Exploring a minibinder for GreA

The target is GreA from Chloroflexota, a transcription elongation factor that helps stalled RNA polymerase resume work. The site considered here consists mostly of strands and loops, with a short stretch of helix.

Target sequence: MTNDSVPITKDGLKKLEAELDELRNTRRAEIAEIIRDAQELGPDQLDGQYEDAKNQQAFLEGRIGEIERILDNAEVIDEKAAHRSKQIRIGSKVTVRVGRSKKSQTYQLVGPAEANPGEGRISHESPVGKALIDKESGDRVKVETPSGSIVMHITTIS

Starting binder, 66 residues in three helices: SSESLEDRIGDVLLEAQEAFQKAAKEGKNLSAEEKKEILRAKAREILESPEEVEKALEIYAYLYEN

The predicted pose of the binder on its target:
């Protein structure tokens, strides 16, 4: 009963809803038009275009189903509770320094459905996310990987 | 006076992340391949060998993409 929930931030939910709307109400119609136009031009000149459009349609419908499943099982992360916690939790924003670099980076721990490490959203289920959960400001966290280790110094949790 | 490999790989990860976040703020939607090439370029700027560059890419993938 409890193990199928999909944790998601308010912003992530909003983004998925917007994506779903775009796919259902705009992209679906665009692909349908491409397929219709290919059929009107005759099969021998547009087999590649028709097959490509059908492939795009399959990916579109797959993505729609995936988003619908996420939204049907979404549980909104309590970001305020995470903000008040001294320990890193799902929803926490964490600023880290790596090594002796003067640069800092801020990540937010999120669920897998909205994870995008390049945009600063790290899955709480990823190796780095797991290493950060329950840590506190000032902690030194060493993350081992098959190719080497990295040490992270947690400066702030917000 | 020289930073350890661990520290230099950390610099690569942070500089790549900064570039990714800047692109996102500018509305650019980087593909996985584009992100990988940015990461590789940063690694080549900071690290001393192709082997070290590949290590940085492997660490990034393990930490964030598993």
């Amino acid at each position: 009963m409890t193990n199928d929930s999909v944790p998601i931030t308010k912003d992530g939910l909003k983004k998925l809803e917007a994506e779903l709307d775009e796919l259902r109400n705009t992209r679906r119609a665009e692909i349908a038009e491409i397929i219709r136009d290919a059929q009107e031009l005759g099969p021998d000149q547009l087999d590649g275009q028709y097959e490509d459009a059908k492939n795009q349609q399959a990916f579109l419908e797959g993505r729609i189903g995936e988003i619908e499943r996420i939204l049907d099982n979404a549980e909104v992360i309590d970001e305020k509770a995470a903000h008040r916690s001294k320990q890193i939790r799902i929803g926490s924003k964490v600023t880290v320094r790596v090594g002796r670099s003067k640069k800092s980076q801020t990540y937010q721990l999120v669920g897998p459905a909205e994870a995008n490490p390049g945009e600063g959203r790290i899955s709480h289920e990823s190796p780095v996310g797991k290493a950060l959960i329950d840590k506190e400001s000032g902690d030194r966290v060493k993350v081992e990987t098959p190719s080497g280790s990295i040490v992270m110094h947690i400066t702030t949790i917000s | 006076s020289s930073e350890s490999l661990e520290d230099r790989i950390g610099d690569v990860l942070l500089e790549a992340q900064e570039a990714f976040q800047k692109a996102a703020k500018e509305g650019k939607n980087l593909s996985a391949e584009e992100k990988k090439e940015i990461l590789r370029a940063k690694a080549r700027e900071i690290l001393e060998s192709p082997e070290e560059v590949e290590k940085a890419l492997e660490i990034y993938a393990y930490l964030y993409e598993n």

The site includes nonpolar target residues such as V128 and I150, a strand carrying Q105 and Y107, and loops around S101, G118 and S147. Residues numbered 98 and above always belong to the target, and the lower numbers mentioned belong to the binder.

All structures, and the effects of all changes, are computed rather than measured. Each round starts from the best design so far and is compared with it, and changes are kept only if they improve on it.

Round 1. What happens with Q17R and Y64D?

Prediction: Predicted binding is about the same. R17 hydrogen-bonds to target Q105 and Y107, replacing glutamine's bond to the P117 backbone. D64 gives up tyrosine's hydrogen bond to Y107 and its packing against P117, I122 and V128. Gains at one position may offset losses at the other.

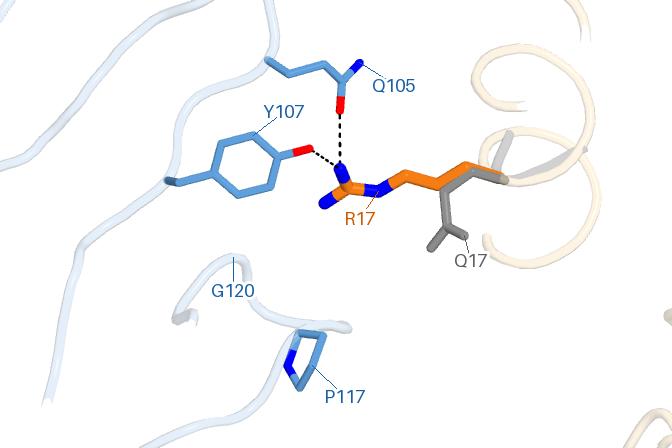
Q17R near target Q105, Y107 and P117, with the old binder laid onto the new pose: old side chain gray, new one orange, target residues blue. Here and below, any dashes link polar atoms that lie close in one sampled model; the description keeps to bonds found in a majority of the models.

Round 2. How do E15Y and Y62N fare?

Prediction: The pair is predicted to be harmless. E15 only grazes target K103, and tyrosine there finds no lasting partner. N62 keeps tyrosine's contacts with target T145 and P146 but loses P127, suggesting that this design can manage without the ring.

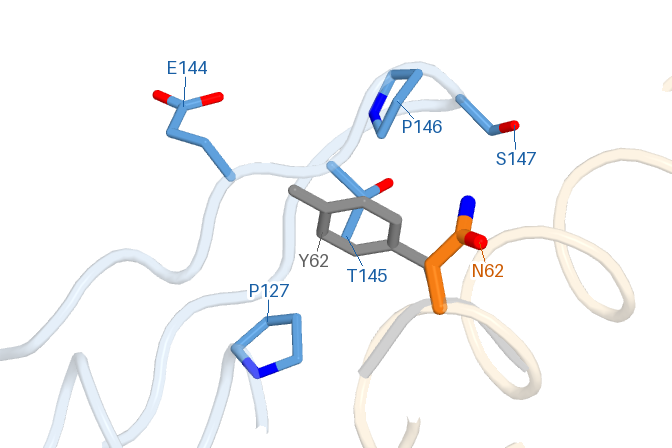
Y62N beside target P127, T145 and P146.

Round 3. What about E6Q with Y62F?

Prediction: Predicted affinity holds steady. Q6 hydrogen-bonds to target S149 as glutamate does, and F62 rests against P127, T145 and P146 as tyrosine does. Neither the charge at 6 nor the hydroxyl at 62 seems necessary for these contacts.

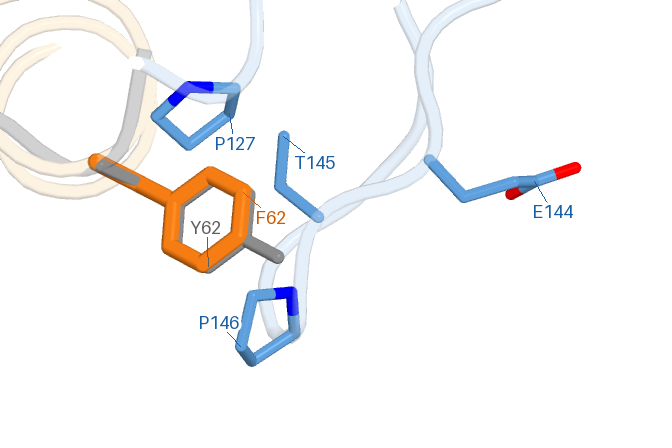
Y62F with target P127, T145 and P146.

Round 4. What do I59F and Y64V do in the third helix?

Prediction: Predicted binding is far weaker. I59 normally lies against target S147 and G148, while Y64 reaches Y107, P117, I122 and V128. The variant cannot be placed reliably, so its contacts are unknown. Since losing Y64 is tolerated in round 1, crowding by F59 is a plausible cause, though it is not tested alone.

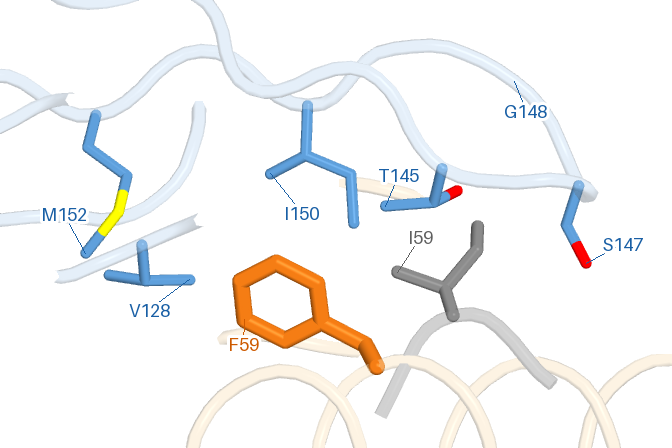
I59F near target S147, G148 and I150.

Round 5. And Q17K with F20I in the first helix?

Prediction: The predicted effect is strongly negative. Beforehand, Q17 meets target Q105, Y107 and the P117 backbone, and F20 covers G118. Lysine cannot accept hydrogen bonds as glutamine can, and isoleucine lacks a flat ring, but without a dependable bound structure the cause stays open.

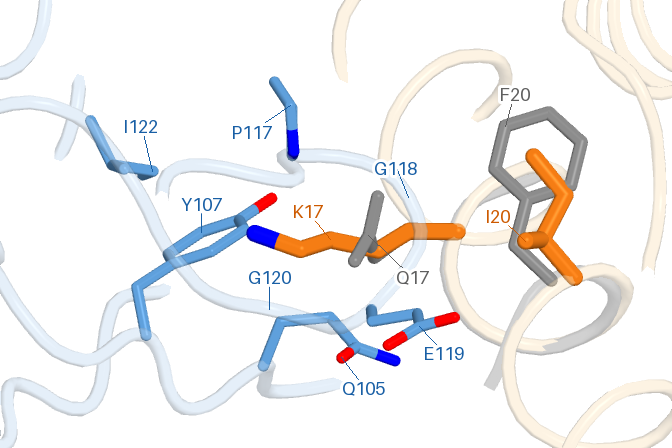
Q17K and F20I laid onto the earlier design's pose, near target Q105, Y107, P117 and G118.

Round 6. What does E15Q do alone?

Prediction: The predicted effect is neutral. Glutamine removes the negative charge and the glancing contact with target K103. Together with round 2, this suggests that position 15 contributes little here.

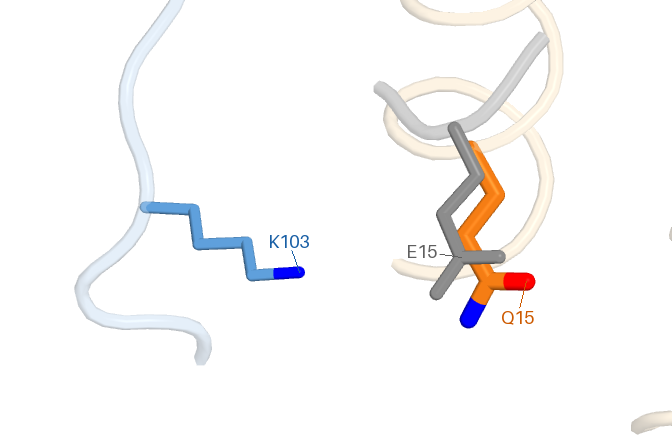
E15Q and target K103.

Round 7. What follows from K42L and K55E?

Prediction: The variant is predicted to bind more weakly. Position 42 has no lasting target contact in either form. E55 sits more firmly against target S147 than lysine does, but I59 loses G148, and L63 loses I150 and its backbone hydrogen bond to V128. The pair may shift the third helix.

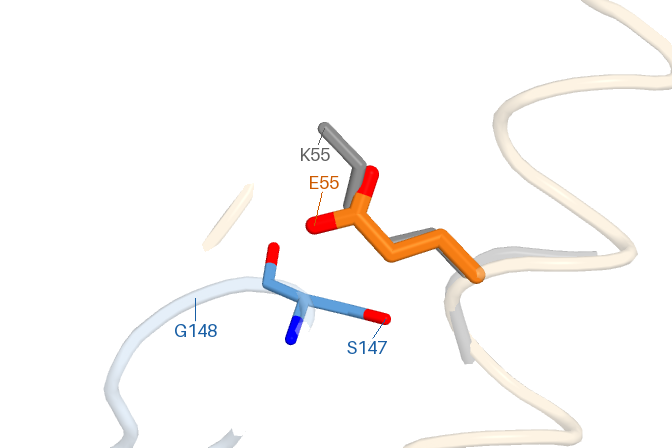
K55E beside target S147 and G148.

Round 8. How does the binder respond to Q17S and L63Y?

Prediction: Predicted affinity is much lower. L63 ordinarily nestles among target V128, V143, T145 and I150, a largely nonpolar patch where tyrosine may be too large. Serine may also fall short of Q17's partners, Q105, Y107 and P117. No trustworthy pose emerges to check either idea.

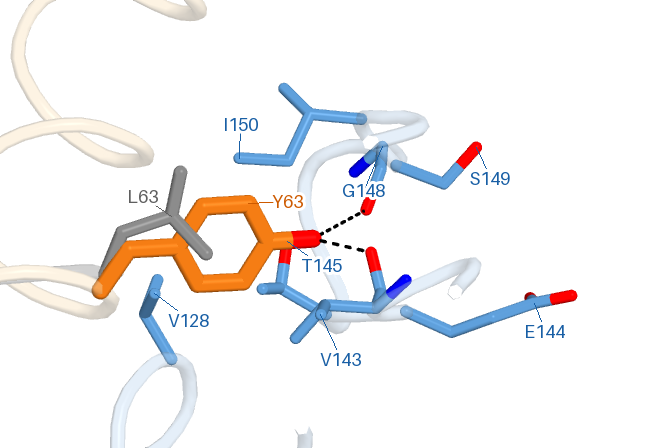
L63Y among target V128, V143, T145 and I150.

Round 9. What about L14A together with K35R?

Prediction: This design is predicted to bind more tightly, and it becomes the best design so far. L14's packing against target V98, K103 and Q105 gives way to a hydrogen bond from the A14 backbone to Q105. R35, in the second helix, loses lysine's bond to N116 and just brushes G118. Binder E18 now packs against K103, perhaps using room freed by alanine, but neither change can be credited alone.

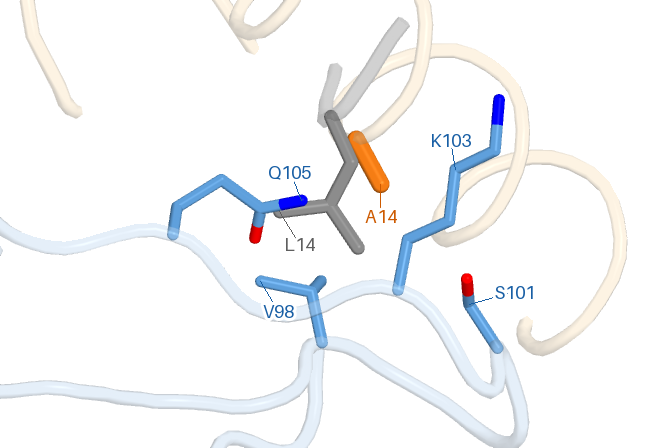
L14A near target V98, K103 and Q105.

Round 10. With A14 and R35 in place, what do I9L and I46K do?

Prediction: Predicted binding hardly moves. I9 only skims target I150, and L9 makes no lasting contact. Position 46, in the second helix, does not engage the target before or after, so both appear peripheral.

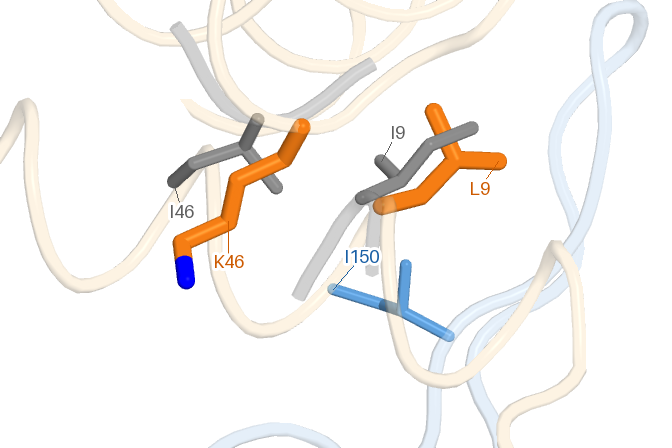
I9L and I46K, shown with target I150.

Round 11. How do Q21K and I59E fare?

Prediction: The pair is predicted to be very harmful. K21 loses glutamine's hydrogen bond to the target T106 backbone. E59 trades isoleucine's packing at S147 and G148 for hydrogen bonds to T145 and S147 and contact with I150. Drawing a charge out of water beside a nonpolar residue may cost more than those bonds repay, although K21 could also be responsible.

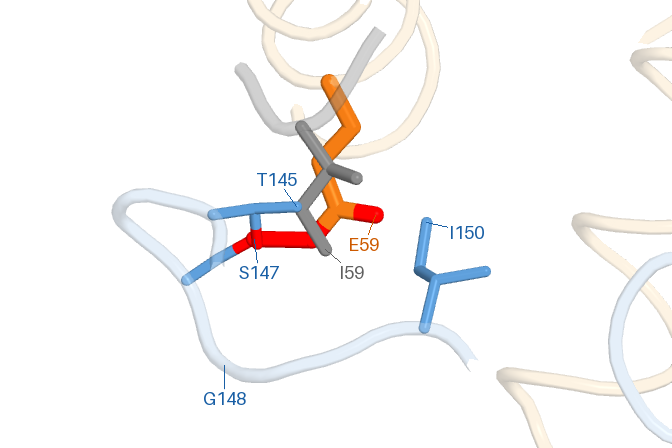
I59E with target T145, S147, G148 and I150.

Round 12. What happens with E6T and Q17I?

Prediction: Predicted affinity is lower. The shorter T6 loses glutamate's hydrogen bond to target S149. I17 still lies against Q105 and Y107, but its side chain cannot bond to the P117 backbone. Either missing polar contact could account for the decline.

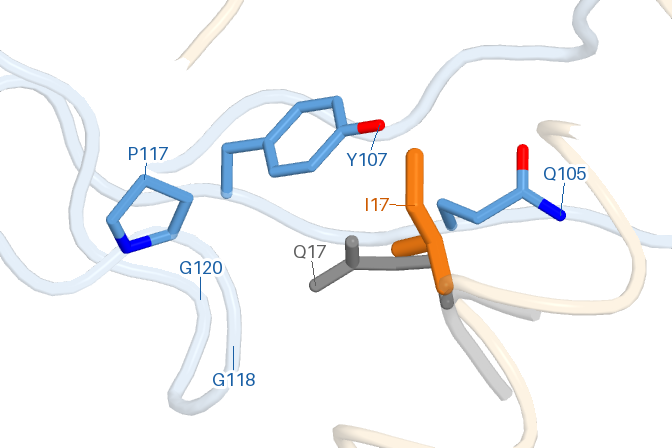
Q17I near target Q105, Y107 and P117.

Round 13. And D11E with A14I?

Prediction: Predicted binding is essentially unchanged. E11 loses aspartate's hydrogen bond to the target S101 backbone, while I14 packs against V98, S101, K103 and Q105 in place of alanine's backbone bond. The effects may cancel, and position 14 apparently need not be small.

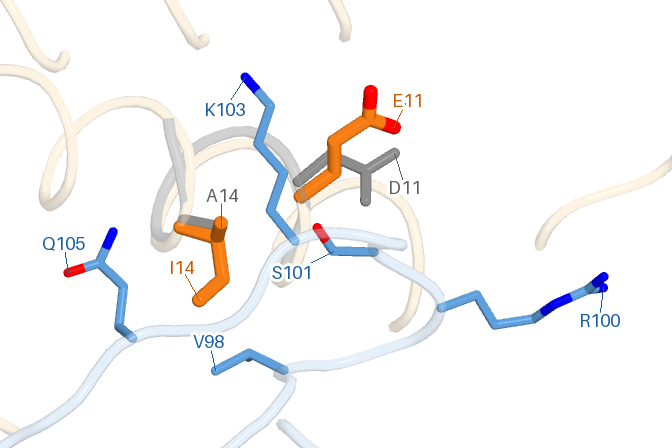
A14I and D11E beside target V98, S101, K103 and Q105.

Round 14. What does S2N do near the binder's tip?

Prediction: The change is predicted to be harmless, with no gain. Serine in this loop only grazes target R100, and asparagine has no stable partner, so there is probably little to lose.

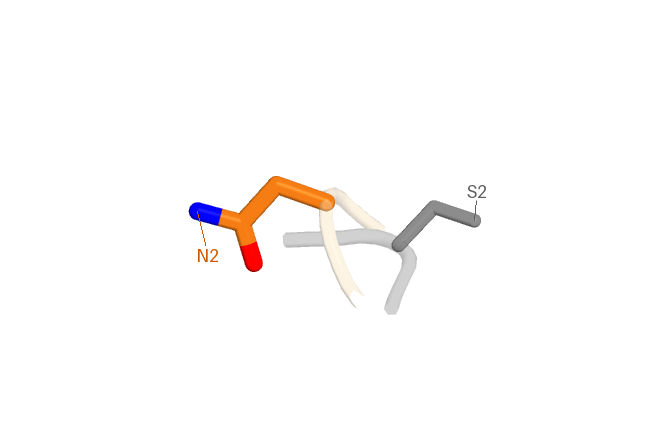
S2N with the old binder laid onto the new pose and no target residue close enough to draw.

Round 15. What is the effect of F20M?

Prediction: Predicted binding is stronger, and M20 is carried forward. Both side chains rest on target G118, where the absence of a side chain exposes backbone that flexible methionine may fit more comfortably. Farther along the helix, binder E6 moves from S149 to I150 and the V151 backbone, and D7 gains a bond to the R100 backbone. A small resettling of the helix may therefore contribute.

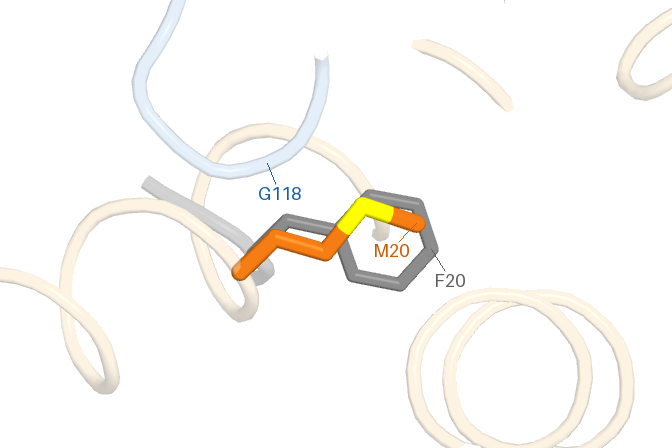
F20M beside target G118.

Round 16. What comes of G10A?

Prediction: Predicted affinity stays level. Glycine scarcely reaches target V98 and S101, whereas alanine's methyl group packs against V98. Alanine also generally favors helices, but binder E6 and D7 lose their bonds to the target backbone, possibly cancelling any benefit.

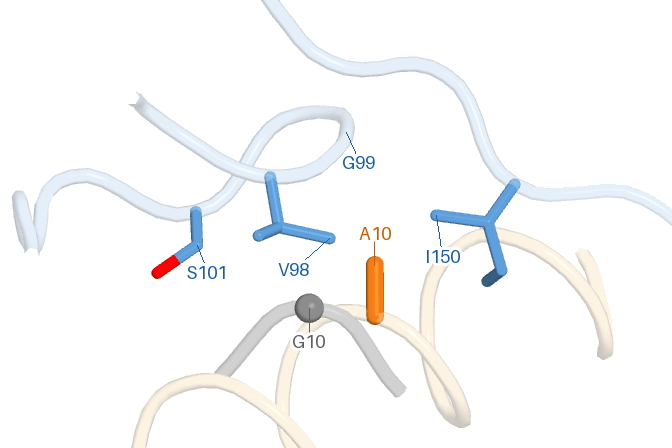
G10A near target V98, S101 and I150.

Round 17. How do Q21L and E58S fare?

Prediction: The predicted effect is positive, and both changes are kept. L21 packs against target E119, replacing a backbone hydrogen bond between Q21 and G118. S58 gives up glutamate's bond to S147, and binder Q17 switches its backbone partner from P117 to T106. Leucine may suit the nonpolar part of E119, but the two changes are not tested separately.

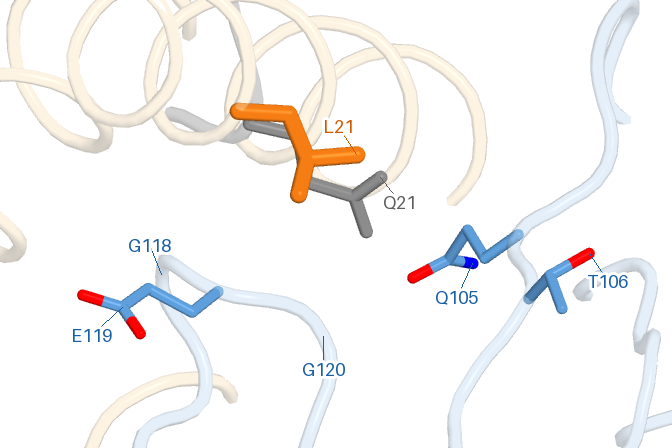
Q21L with target T106, G118 and E119.

Round 18. What about R35Y and Y62L?

Prediction: Together they are predicted to be harmful. Y35 lies against target P117 as arginine does. L62 retains P127 and T145 and gains a backbone hydrogen bond with V128, but loses P146. Elsewhere, binder D11 loses S101 and K102, and Q17 trades Y107 for Q105. These mixed shifts point to no single cause.

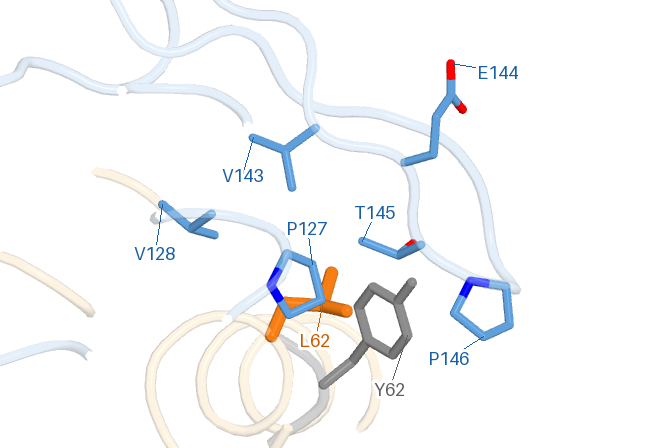
Y62L near target P127, V128, T145 and P146.

Round 19. What happens with D7H and R35W?

Prediction: The variant is predicted to bind far more weakly. H7 touches target R100 and S101 but lacks aspartate's hydrogen bond to the R100 backbone, and nearby D11 loses its hold on the same loop. W35 keeps P117 and adds G118. Removing an acid beside this positively charged loop may be costly, though tryptophan's bulk could also matter.

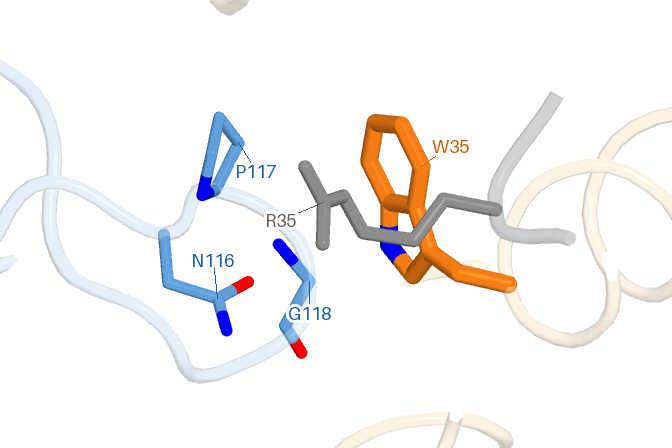
R35W beside target N116, P117 and G118.

The best design overall comes from round 17 and carries L14A, F20M, Q21L, K35R and E58S. Its predicted binding is far stronger than that of the starting binder, and its interface is modelled with confidence.

Final sequence: SSESLEDRIGDVLAEAQEAMLKAAKEGKNLSAEERKEILRAKAREILESPEEVEKALSIYAYLYEN

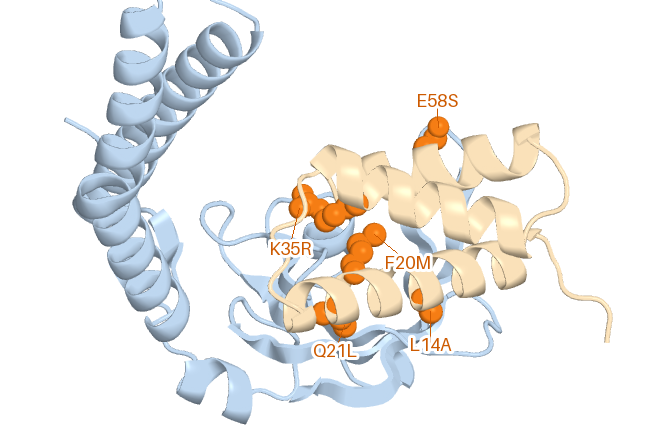
The final complex, with the target pale blue, the binder pale orange and side chains that differ from the start as orange spheres.

The predictions favor a binder that holds GreA mainly through its first and third helices. The first offers acids: D7, D11 and E18 face the target's basic loop from R100 to K103, while E6 reaches the V151 backbone. Position 17 appears to suit a long hydrogen-bonding side chain, glutamine or possibly arginine. Nonpolar M20 and L21 cover target G118 and E119, with methionine at 20 the only improvement shown on its own. A14 with R35, and L21 with S58, are favored as pairs.

On the third helix, the predictions favor keeping medium-sized aliphatic residues at 59 and 63, against the target patch around I150. Tyrosines at 62 and 64 cover target prolines and their neighbors, though each is replaceable in some combinations. The changes to avoid, judging from paired changes only, are aromatic or acidic residues at 59, tyrosine at 63, lysine, serine or isoleucine at 17, aromatics at 35, histidine at 7, and K55E with K42L. Added contacts alone are a poor guide, since several variants gain them while predicted affinity stays level or falls.